# Mutating a minibinder against an S9 family peptidase

Our target is an S9 family peptidase from Christiangramia, possibly just one domain of it.

Target sequence: MKNPFSINFKIISEIRHGSAYNIANLIIEEDFPFQIKSNDSWQDKYSWSPNKDGLVLIKWDIKEAQPRFKIYTFDLKNEKLDISDQINGCCHKIKIRNDLTSNYEVYTLINEKEFGFKSGENKTGNNNG

Starting minibinder: PPLTFEELRGMLQVVLAAMDEVENDGEMDPEQRRADMEELEGQMYSLEMFMVHAAYRNIEANQ

Predicted structure:
Amino acid sequence: MKNPFSINFKIISEIRHGSAYNIANLIIEEDFPFQIKSNDSWQDKYSWSPNKDGLVLIKWDIKEAQPRFKIYTFDLKNEKLDISDQINGCCHKIKIRNDLTSNYEVYTLINEKEFGFKSGENKTGNNNG
Amino acid sequence: PPLTFEELRGMLQVVLAAMDEVENDGEMDPEQRRADMEELEGQMYSLEMFMVHAAYRNIEANQ
């Protein structure tokens, strides 16, 4: 089954060849049904749900002295966009499931003086019920 | 003062070279190789994280 839309990136800050943390502009087809600012600071990663009804993009939200990001979850079937709260650190891995929940791994401060990986789960807004 | 993107990139290249040396050392004990790679990988990710912040400062300064 093919993805409904092509997701491409134009790297604007290459951290390293093969890095999980590059900064990019998003290149997406004009008929994409959501309004987002493509010419912004995106991470060059994405995930499609197995049923292709869900898409996750990662947007950098860097403020002050450390990287932060937000998880953009697109529900193509219901035409809904959910944007997570700010997450400190760098998104290392993310995978969206058919229920639009995403499991992610973030490189971040794990105590007062040590960096490392944490696992997290992003749930989009529950249906009222 | 905060390190520049180029300074961090230089430090990253040193870490990457060290990782190549560990990976290519056929005489190293496998457990020691694993431990050394984990430590170097941690250094690599920390530098990459700082580079993301430095890159963002450069983008904001030009916008």
């Amino acid at each position: 089954m093919k993805n409904p839309f092509s997701i491409n990136f134009k790297i604007i800050s290459e951290i390293r060849h093969g890095s999980a943390y590059n900064i990019a502009n998003l290149i997406i087809e004009e008929d994409f049904p959501f309004q987002i600012k493509s010419n912004d600071s995106w991470q060059d990663k994405y995930s499609w749900s197995p049923n292709k009804d869900g898409l996750v993009l990662i947007k950098w939200d860097i403020k002050e002295a450390q990287p932060r990001f937000k998880i953009y979850t697109f529900d193509l079937k219901n035409e809904k966009l959910d944007i997570s709260d700010q997450i400190n650190g760098c998104c290392h891995k993310i995978k969206i499931r058919n229920d639009l929940t995403s499991n992610y791994e973030v490189y971040t401060l794990i105590n007062e003086k040590e960096f490392g990986f944490k696992s997290g789960e992003n749930k989009t807004g529950n249906n009222n019920g | 003062p905060p390190l520049t993107f180029e300074e961090l990139r230089g430090m990253l290249q040193v870490v990457l070279a060290a990782m190549d040396e560990v990976e290519n050392d056929g005489e190293m004990d496998p457990e020691q190789r694993r431990a050394d790679m984990e430590e170097l990988e941690g250094q690599m990710y920390s530098l990459e994280m700082f580079m993301v912040h430095a890159a963002y400062r450069n983008i904001e300064a030009n916008q």

Every structure and binding outcome we discuss comes from a model, and none from measurement.

## 1. F5H

We begin with F5H, in the binder's first helix, and it is predicted to be deleterious. The original phenylalanine rests against target I15, whereas with histidine the model cannot place the binder reliably. A smaller, more polar ring is probably a poorer partner for isoleucine. The starting design remains our incumbent.

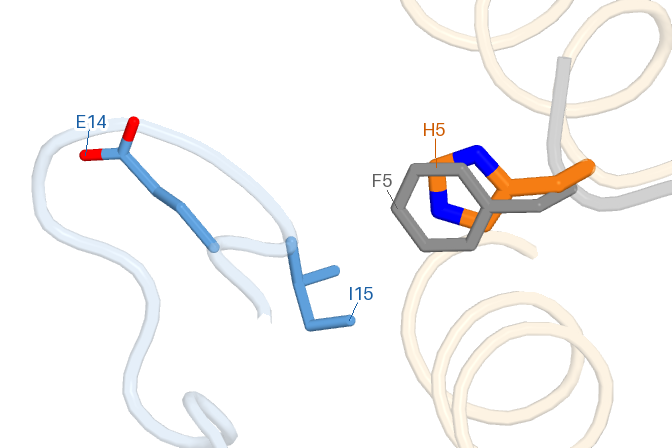
F5H beside target E14 and I15, with the old side chain in gray, the new one in orange and target residues in blue. Dashes in these pictures mark polar contacts in a single prediction; only those that persist from model to model count as bonds in the text.

## 2. F50M

In the second helix, F50M is predicted to be neutral. Methionine gives up the phenylalanine's contact with target F115, while binder Y56 gains a hydrogen bond to the backbone of target I62. Either the lost contact matters little or the gain offsets it. We keep the incumbent.

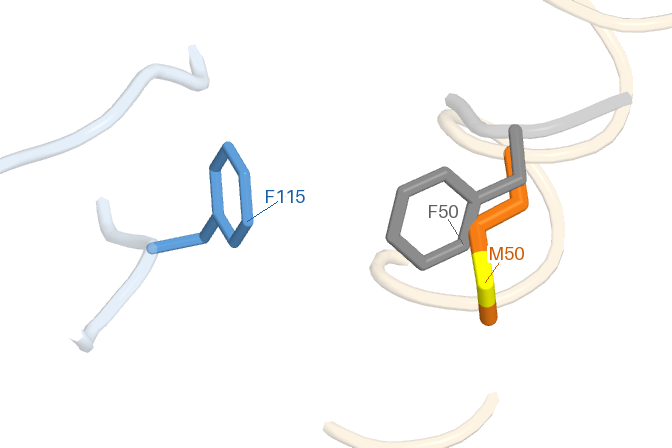
F50M with target F115.

## 3. M44F, V52M, A55F

Next come M44F, V52M and A55F together, a mutant far less likely to bind, by the model. No dependable pose emerges. In the incumbent, M44 lies against target R16, V52 nestles among target I15, Y21, W60, I62 and P67, and A55 grazes target S13, I15 and I23. Larger side chains may crowd this surface, but we cannot single out a culprit.

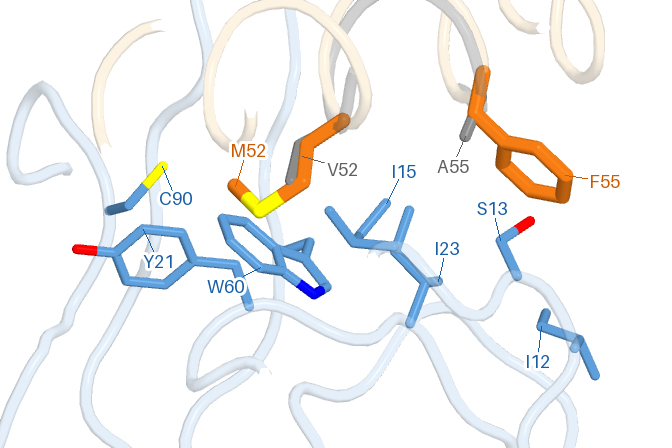
V52M and A55F, laid onto the incumbent's pose, with target I15, Y21, I23 and W60.

## 4. L16R

By the score, L16R is inferior. This first-helix leucine leans on the target's own R16, and after the mutation the binder's placement is uncertain. Leucine can cover the hydrocarbon stem of an arginine, while a second arginine brings a like charge, so repulsion is a reasonable guess.

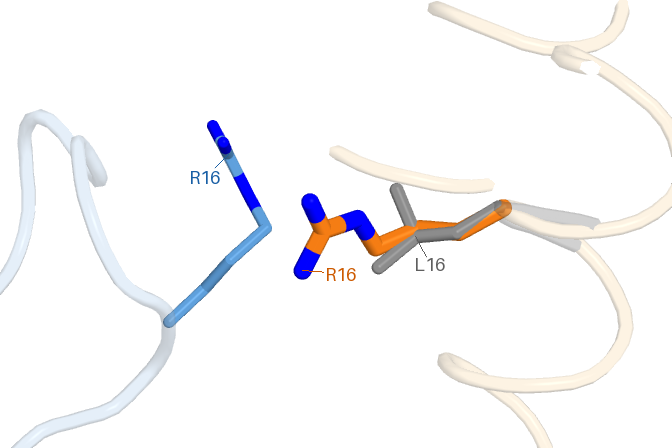
The binder mutation L16R next to target R16.

## 5. L12K, S46D, I59V

Combining L12K, S46D and I59V is predicted to be strongly deleterious, and no convincing complex forms. Beforehand, binder L12 touches target R16, S46 hydrogen-bonds to target Y107, and I59 skims target I12, S13 and I23. Lysine may again put positive charge too near the arginine, although either of the other mutations could be responsible.

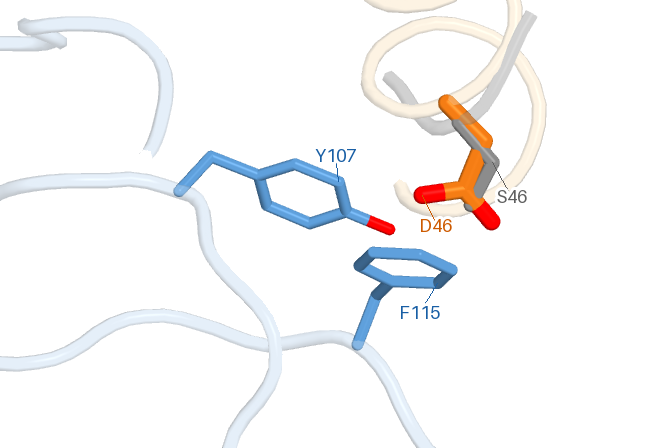
S46D, overlaid on the incumbent's pose, with target Y107 and F115.

## 6. H53A

Now take H53A, which is far superior by the score. In the second helix, the histidine hydrogen-bonds to the backbone of target E64 and contacts E64, A65 and P67. Alanine touches only A65. Meanwhile, binder S46 switches from a side-chain to a backbone hydrogen bond with target Y107.

Why would less contact help? Perhaps histidine is too bulky against this target loop, or too costly to strip of water, and alanine lets the helix settle. Alanine is also a good helix former. This mutant becomes the incumbent.

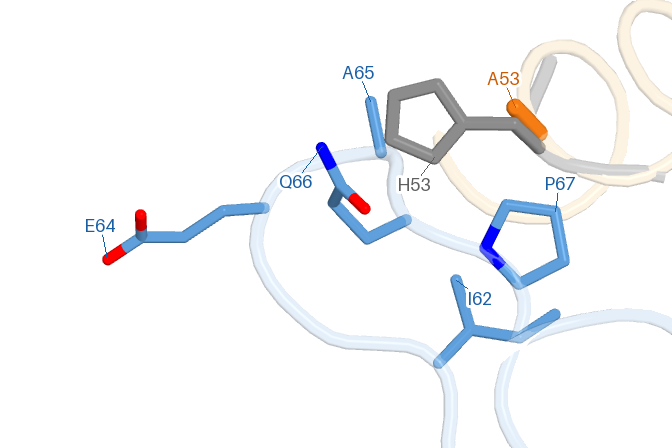
H53A against target E64, A65 and P67.

## 7. M49H

With M49H, the binder is less likely to bind, by the model. Both side chains reach from the second helix to target P67, C90, Y107 and F115, so the contacts alone do not explain the drop. This largely nonpolar patch may be a poor place to bury histidine's polar nitrogens.

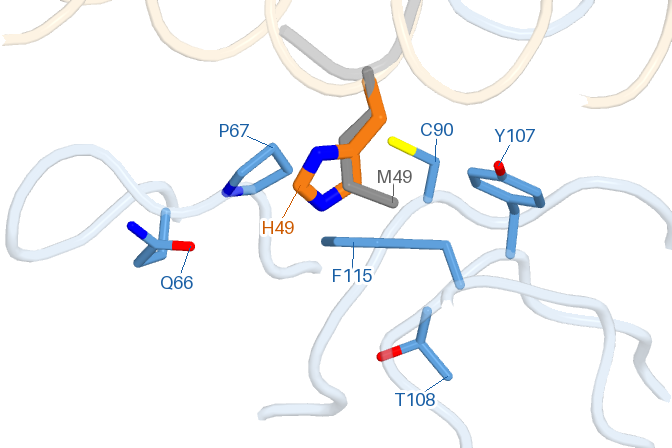
M49H among target P67, C90, Y107 and F115.

## 8. F5R

Back in the first helix, F5R is far inferior by the score. Arginine hydrogen-bonds to the backbone of target E14 but abandons the phenylalanine's contact with I15. Binder S46 also reverts to its side-chain bond with target Y107. Taken with F5H, this suggests that nonpolar cover for I15 is worth more than an exposed hydrogen bond.

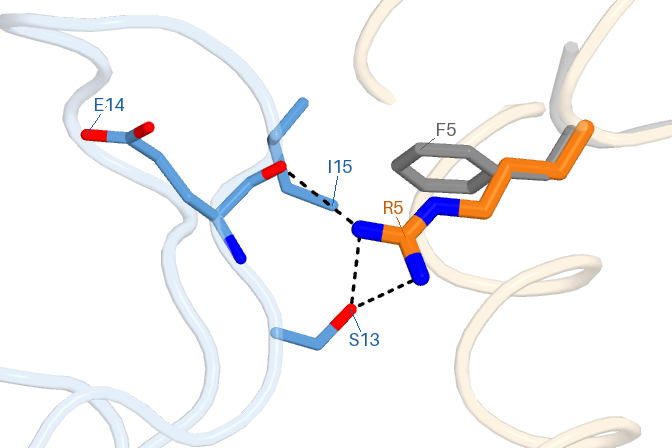
F5R near target S13, E14 and I15.

## 9. F5W, Y45R, M49L

The mutant carrying F5W, Y45R and M49L is much less likely to bind, by the model, which finds no trustworthy arrangement for it. We have disturbed F5 at target I15, Y45 at target Y21, H92, Y107 and F117, and M49 in the neighboring patch. Putting charged arginine among those rings is one plausible cause, but the effects cannot be separated.

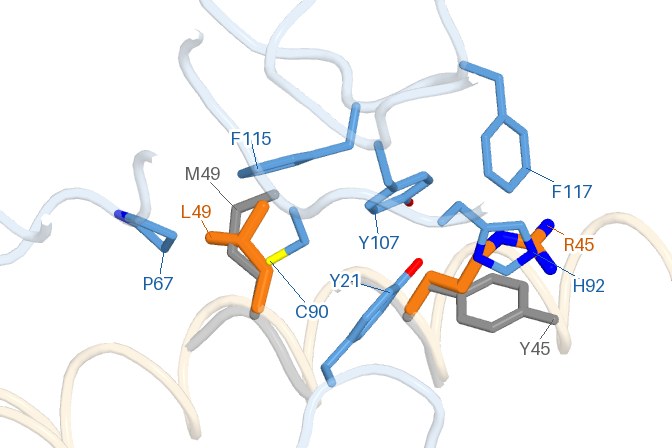
M49L and Y45R with target Y21, P67, C90, H92, Y107, F115 and F117.

## 10. M44E

M44E is predicted to be highly deleterious. The second-helix methionine lies along target R16, and glutamate replaces that packing with a salt bridge. Binder S46 again trades its backbone bond to target Y107 for a side-chain one.

The charge pairing looks attractive, but binder E48 already engages this arginine. A second carboxylate may repel the first while removing useful nonpolar cover.

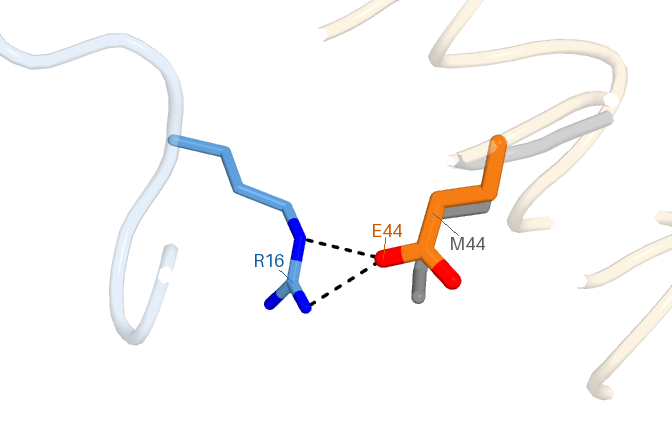
M44E alongside target R16.

## 11. Y56S

Further along the second helix, Y56S is inferior by the score. Serine, like tyrosine, touches target I62. Binder V52 gains contact with I62 too, and S46 shifts to its side-chain bond with target Y107. Nothing here clearly accounts for the result, though small, polar serine presumably offers isoleucine too little hydrophobic surface.

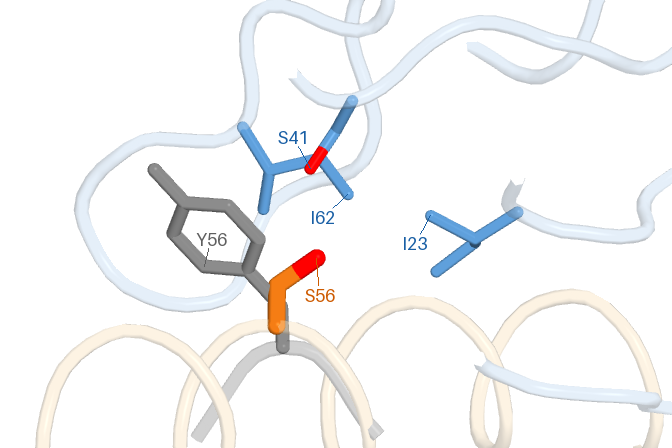
Y56S with target I23, S41 and I62.

## 12. R9D, F50M, E60K

Together, R9D, F50M and E60K make the binder less likely to bind, by the model. Binder positions 9 and 60 have no lasting target contact before or after. Position 50 loses target F115, and binder I59 picks up target I23. Since F50M alone is neutral on the starting design, suspicion falls on the charge reversals, perhaps through helix stability or longer-range electrostatics.

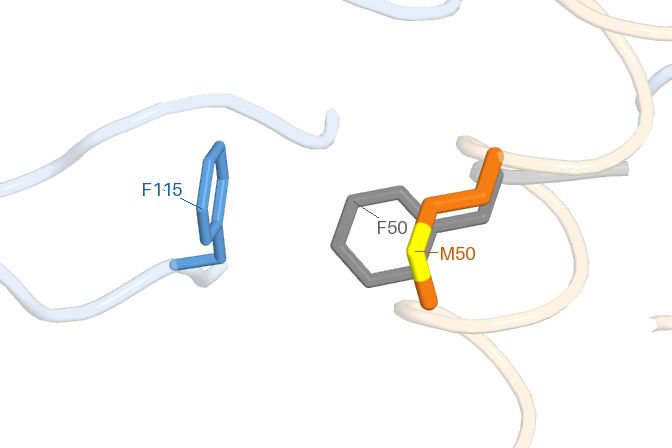
F50M beside target F115.

## 13. G42L, Y45I, S46Y

The prediction for G42L, Y45I and S46Y together is neutral. Binder positions 42 and 46 both lose backbone hydrogen bonds to target Y107. In exchange, leucine brushes target Y107 and F117, and the new tyrosine meets target F115. Isoleucine at 45 keeps the old contacts with target Y21, H92, Y107 and F117, so a ring there appears dispensable in this combination. The H53A design stays the incumbent.

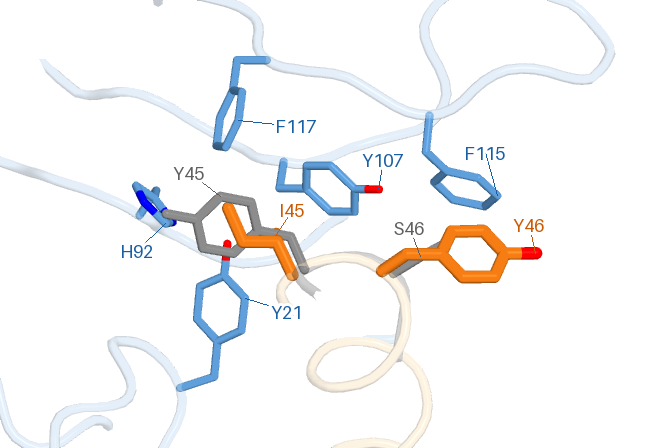
Y45I and S46Y facing target Y21, H92, Y107, F115 and F117.

## 14. E48N

By the score, E48N is far inferior. From the second helix, glutamate forms a salt bridge with target R16, hydrogen-bonds to S19, and lies against I15, R16 and Y21. The shorter, uncharged asparagine retains only Y21.

The neighbors shift as well: binder M44 loses target R16, V52 moves from target I15 to I23, Y45 gains target A20, and S46 gains a side-chain bond to target Y107. Glutamate's reach and charge seem to anchor the helix.

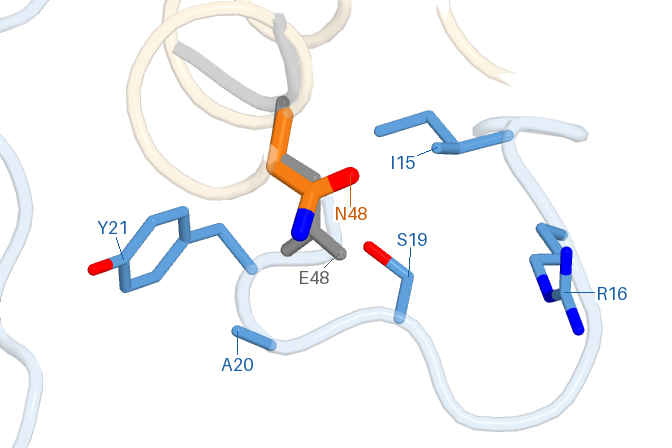
E48N with target I15, R16, S19 and Y21.

## 15. Y56L

Y56L is predicted to be beneficial. Where tyrosine contacts only target I62, leucine reaches I23, W60 and I62. Binder S46 adds a side-chain hydrogen bond to target Y107, and binder E60 meets target K63.

Compare serine, tyrosine and leucine at this position. The likely lesson is that a medium, branched, nonpolar side chain fits a hydrophobic recess that serine cannot fill and tyrosine does not enter. We carry Y56L forward with H53A as the new incumbent.

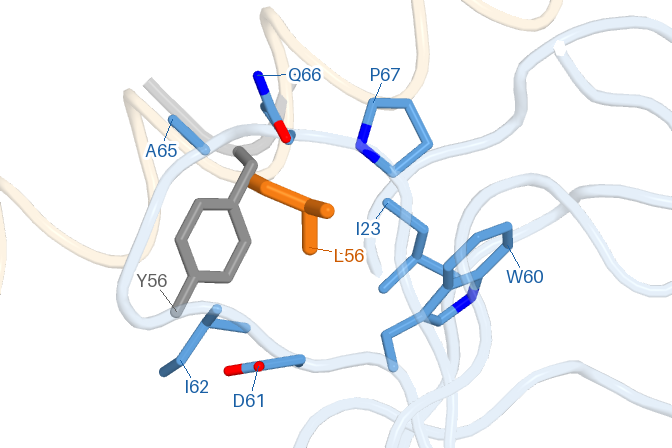
Y56L among target I23, W60, I62 and P67.

## 16. F50W, V52E, A55L

Introducing F50W, V52E and A55L gives a mutant far less likely to bind, by the model, with no well-defined docking. In the incumbent, F50 only grazes target F115, and A55 only grazes target S13 and I23. V52, however, sits among target I15, Y21, W60 and P67. Burying a carboxylate there is the leading suspect, although this mutant does not isolate it.

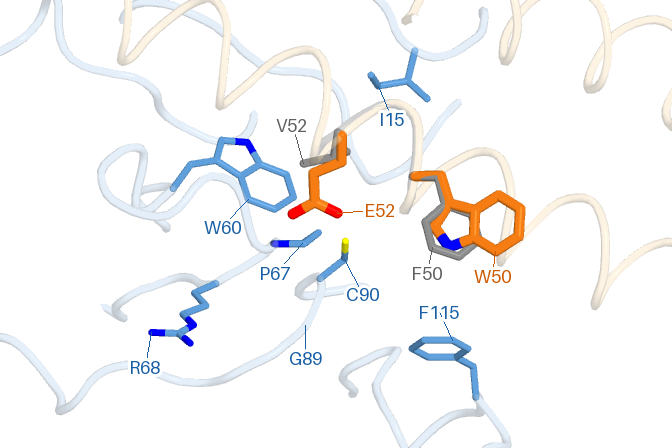
V52E and F50W, placed on the incumbent's pose, with target I15, W60, P67, C90 and F115.

## 17. F50I

F50I is neither superior nor inferior by the score. The faint contact with target F115 disappears, and binder R9 gains a hydrogen bond to the backbone of target E14. As with F50M, the ring seems to contribute little. The incumbent stands.

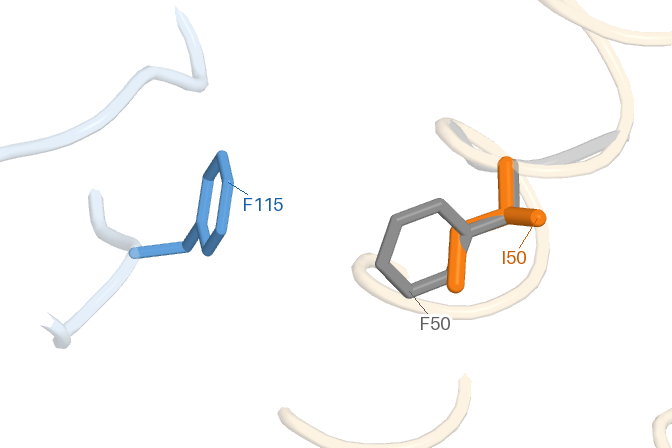
F50I near target F115.

## 18. T4S, S46K, M49Y

With T4S, S46K and M49Y, the mutant is more likely to bind, by the model. Binder position 4 is in a loop and stays clear of the target. Lysine at 46 loses serine's side-chain bond to target Y107, keeps the backbone bond, and reaches target F115. Tyrosine at 49 holds target P67, Y107 and F115 but releases G89 and C90, while binder V52 takes up C90.

Lysine's long stem and tyrosine's broad ring may both suit this aromatic surface, but we cannot apportion the credit. All three mutations enter the incumbent.

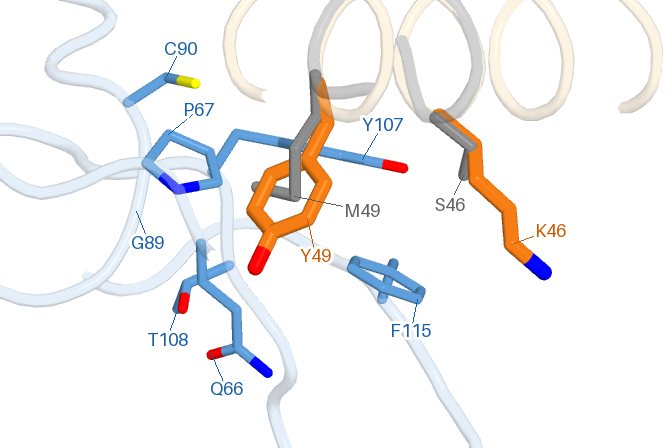
M49Y and S46K with target P67, G89, C90, Y107 and F115.

## 19. Y49M, L56Y, E60A

The combination of Y49M, L56Y and E60A is predicted to be deleterious. Methionine at 49 regains target C90 as binder V52 loses it, and alanine at 60 drops a faint contact with target I62. Tyrosine at 56 lies along target I62, K63 and E64, hydrogen-bonding to their backbone, but gives up leucine's contacts with I23, W60 and P67. That fits the idea that filling the recess matters more than bonding to the loop, though the other mutations may contribute.

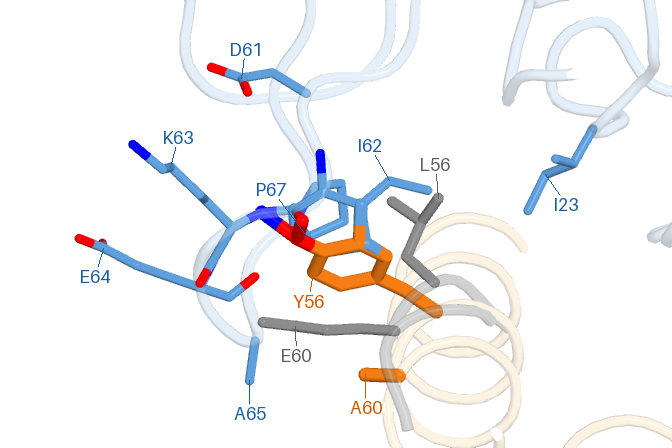
L56Y and E60A with target I23, I62, K63, E64 and P67.

## What this target wants

Our best design is mutant 18, which carries T4S, S46K, M49Y, H53A and Y56L. It is far superior to the start by the score, and the model is confident of its interface.

Final sequence: PPLSFEELRGMLQVVLAAMDEVENDGEMDPEQRRADMEELEGQMYKLEYFMVAAALRNIEANQ

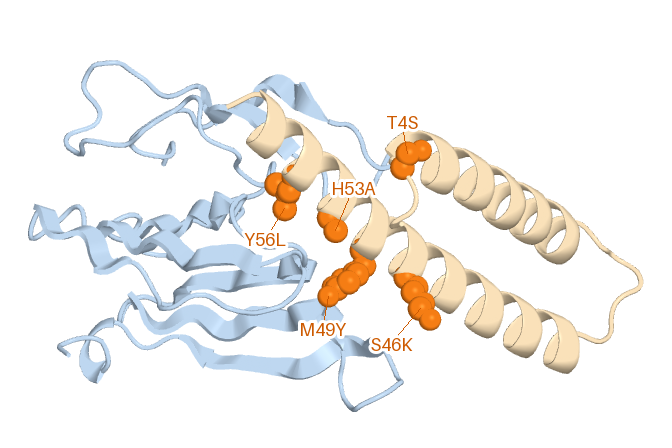
The final complex, with the target in pale blue, the binder in pale orange and the side chains that differ from the start as orange spheres.

The predictions favor a largely hydrophobic second helix with a well-placed charge, binder E48, engaging target R16 and S19. Around it, they favor nonpolar cover from binder L12, L16 and M44 on target R16, and from F5 and M51 on target I15.

Along that helix, the predictions favor a small alanine at 53 and a leucine at 56 reaching target I23, W60, I62 and P67. Binder V52 sits centrally and is best left alone, though its replacements appear only in combinations. Binder Y45, K46 and Y49 cover the aromatic surface around target Y107, F115 and F117, with the last two favored as part of a set. Position 50 tolerates methionine or isoleucine.

By the model, we should avoid histidine or arginine at 5, histidine at 49 or 53, arginine at 16, a second acid at 44, asparagine at 48 and serine at 56. Above all, a new hydrogen bond or salt bridge is a poor trade here when it costs well-fitted nonpolar contact.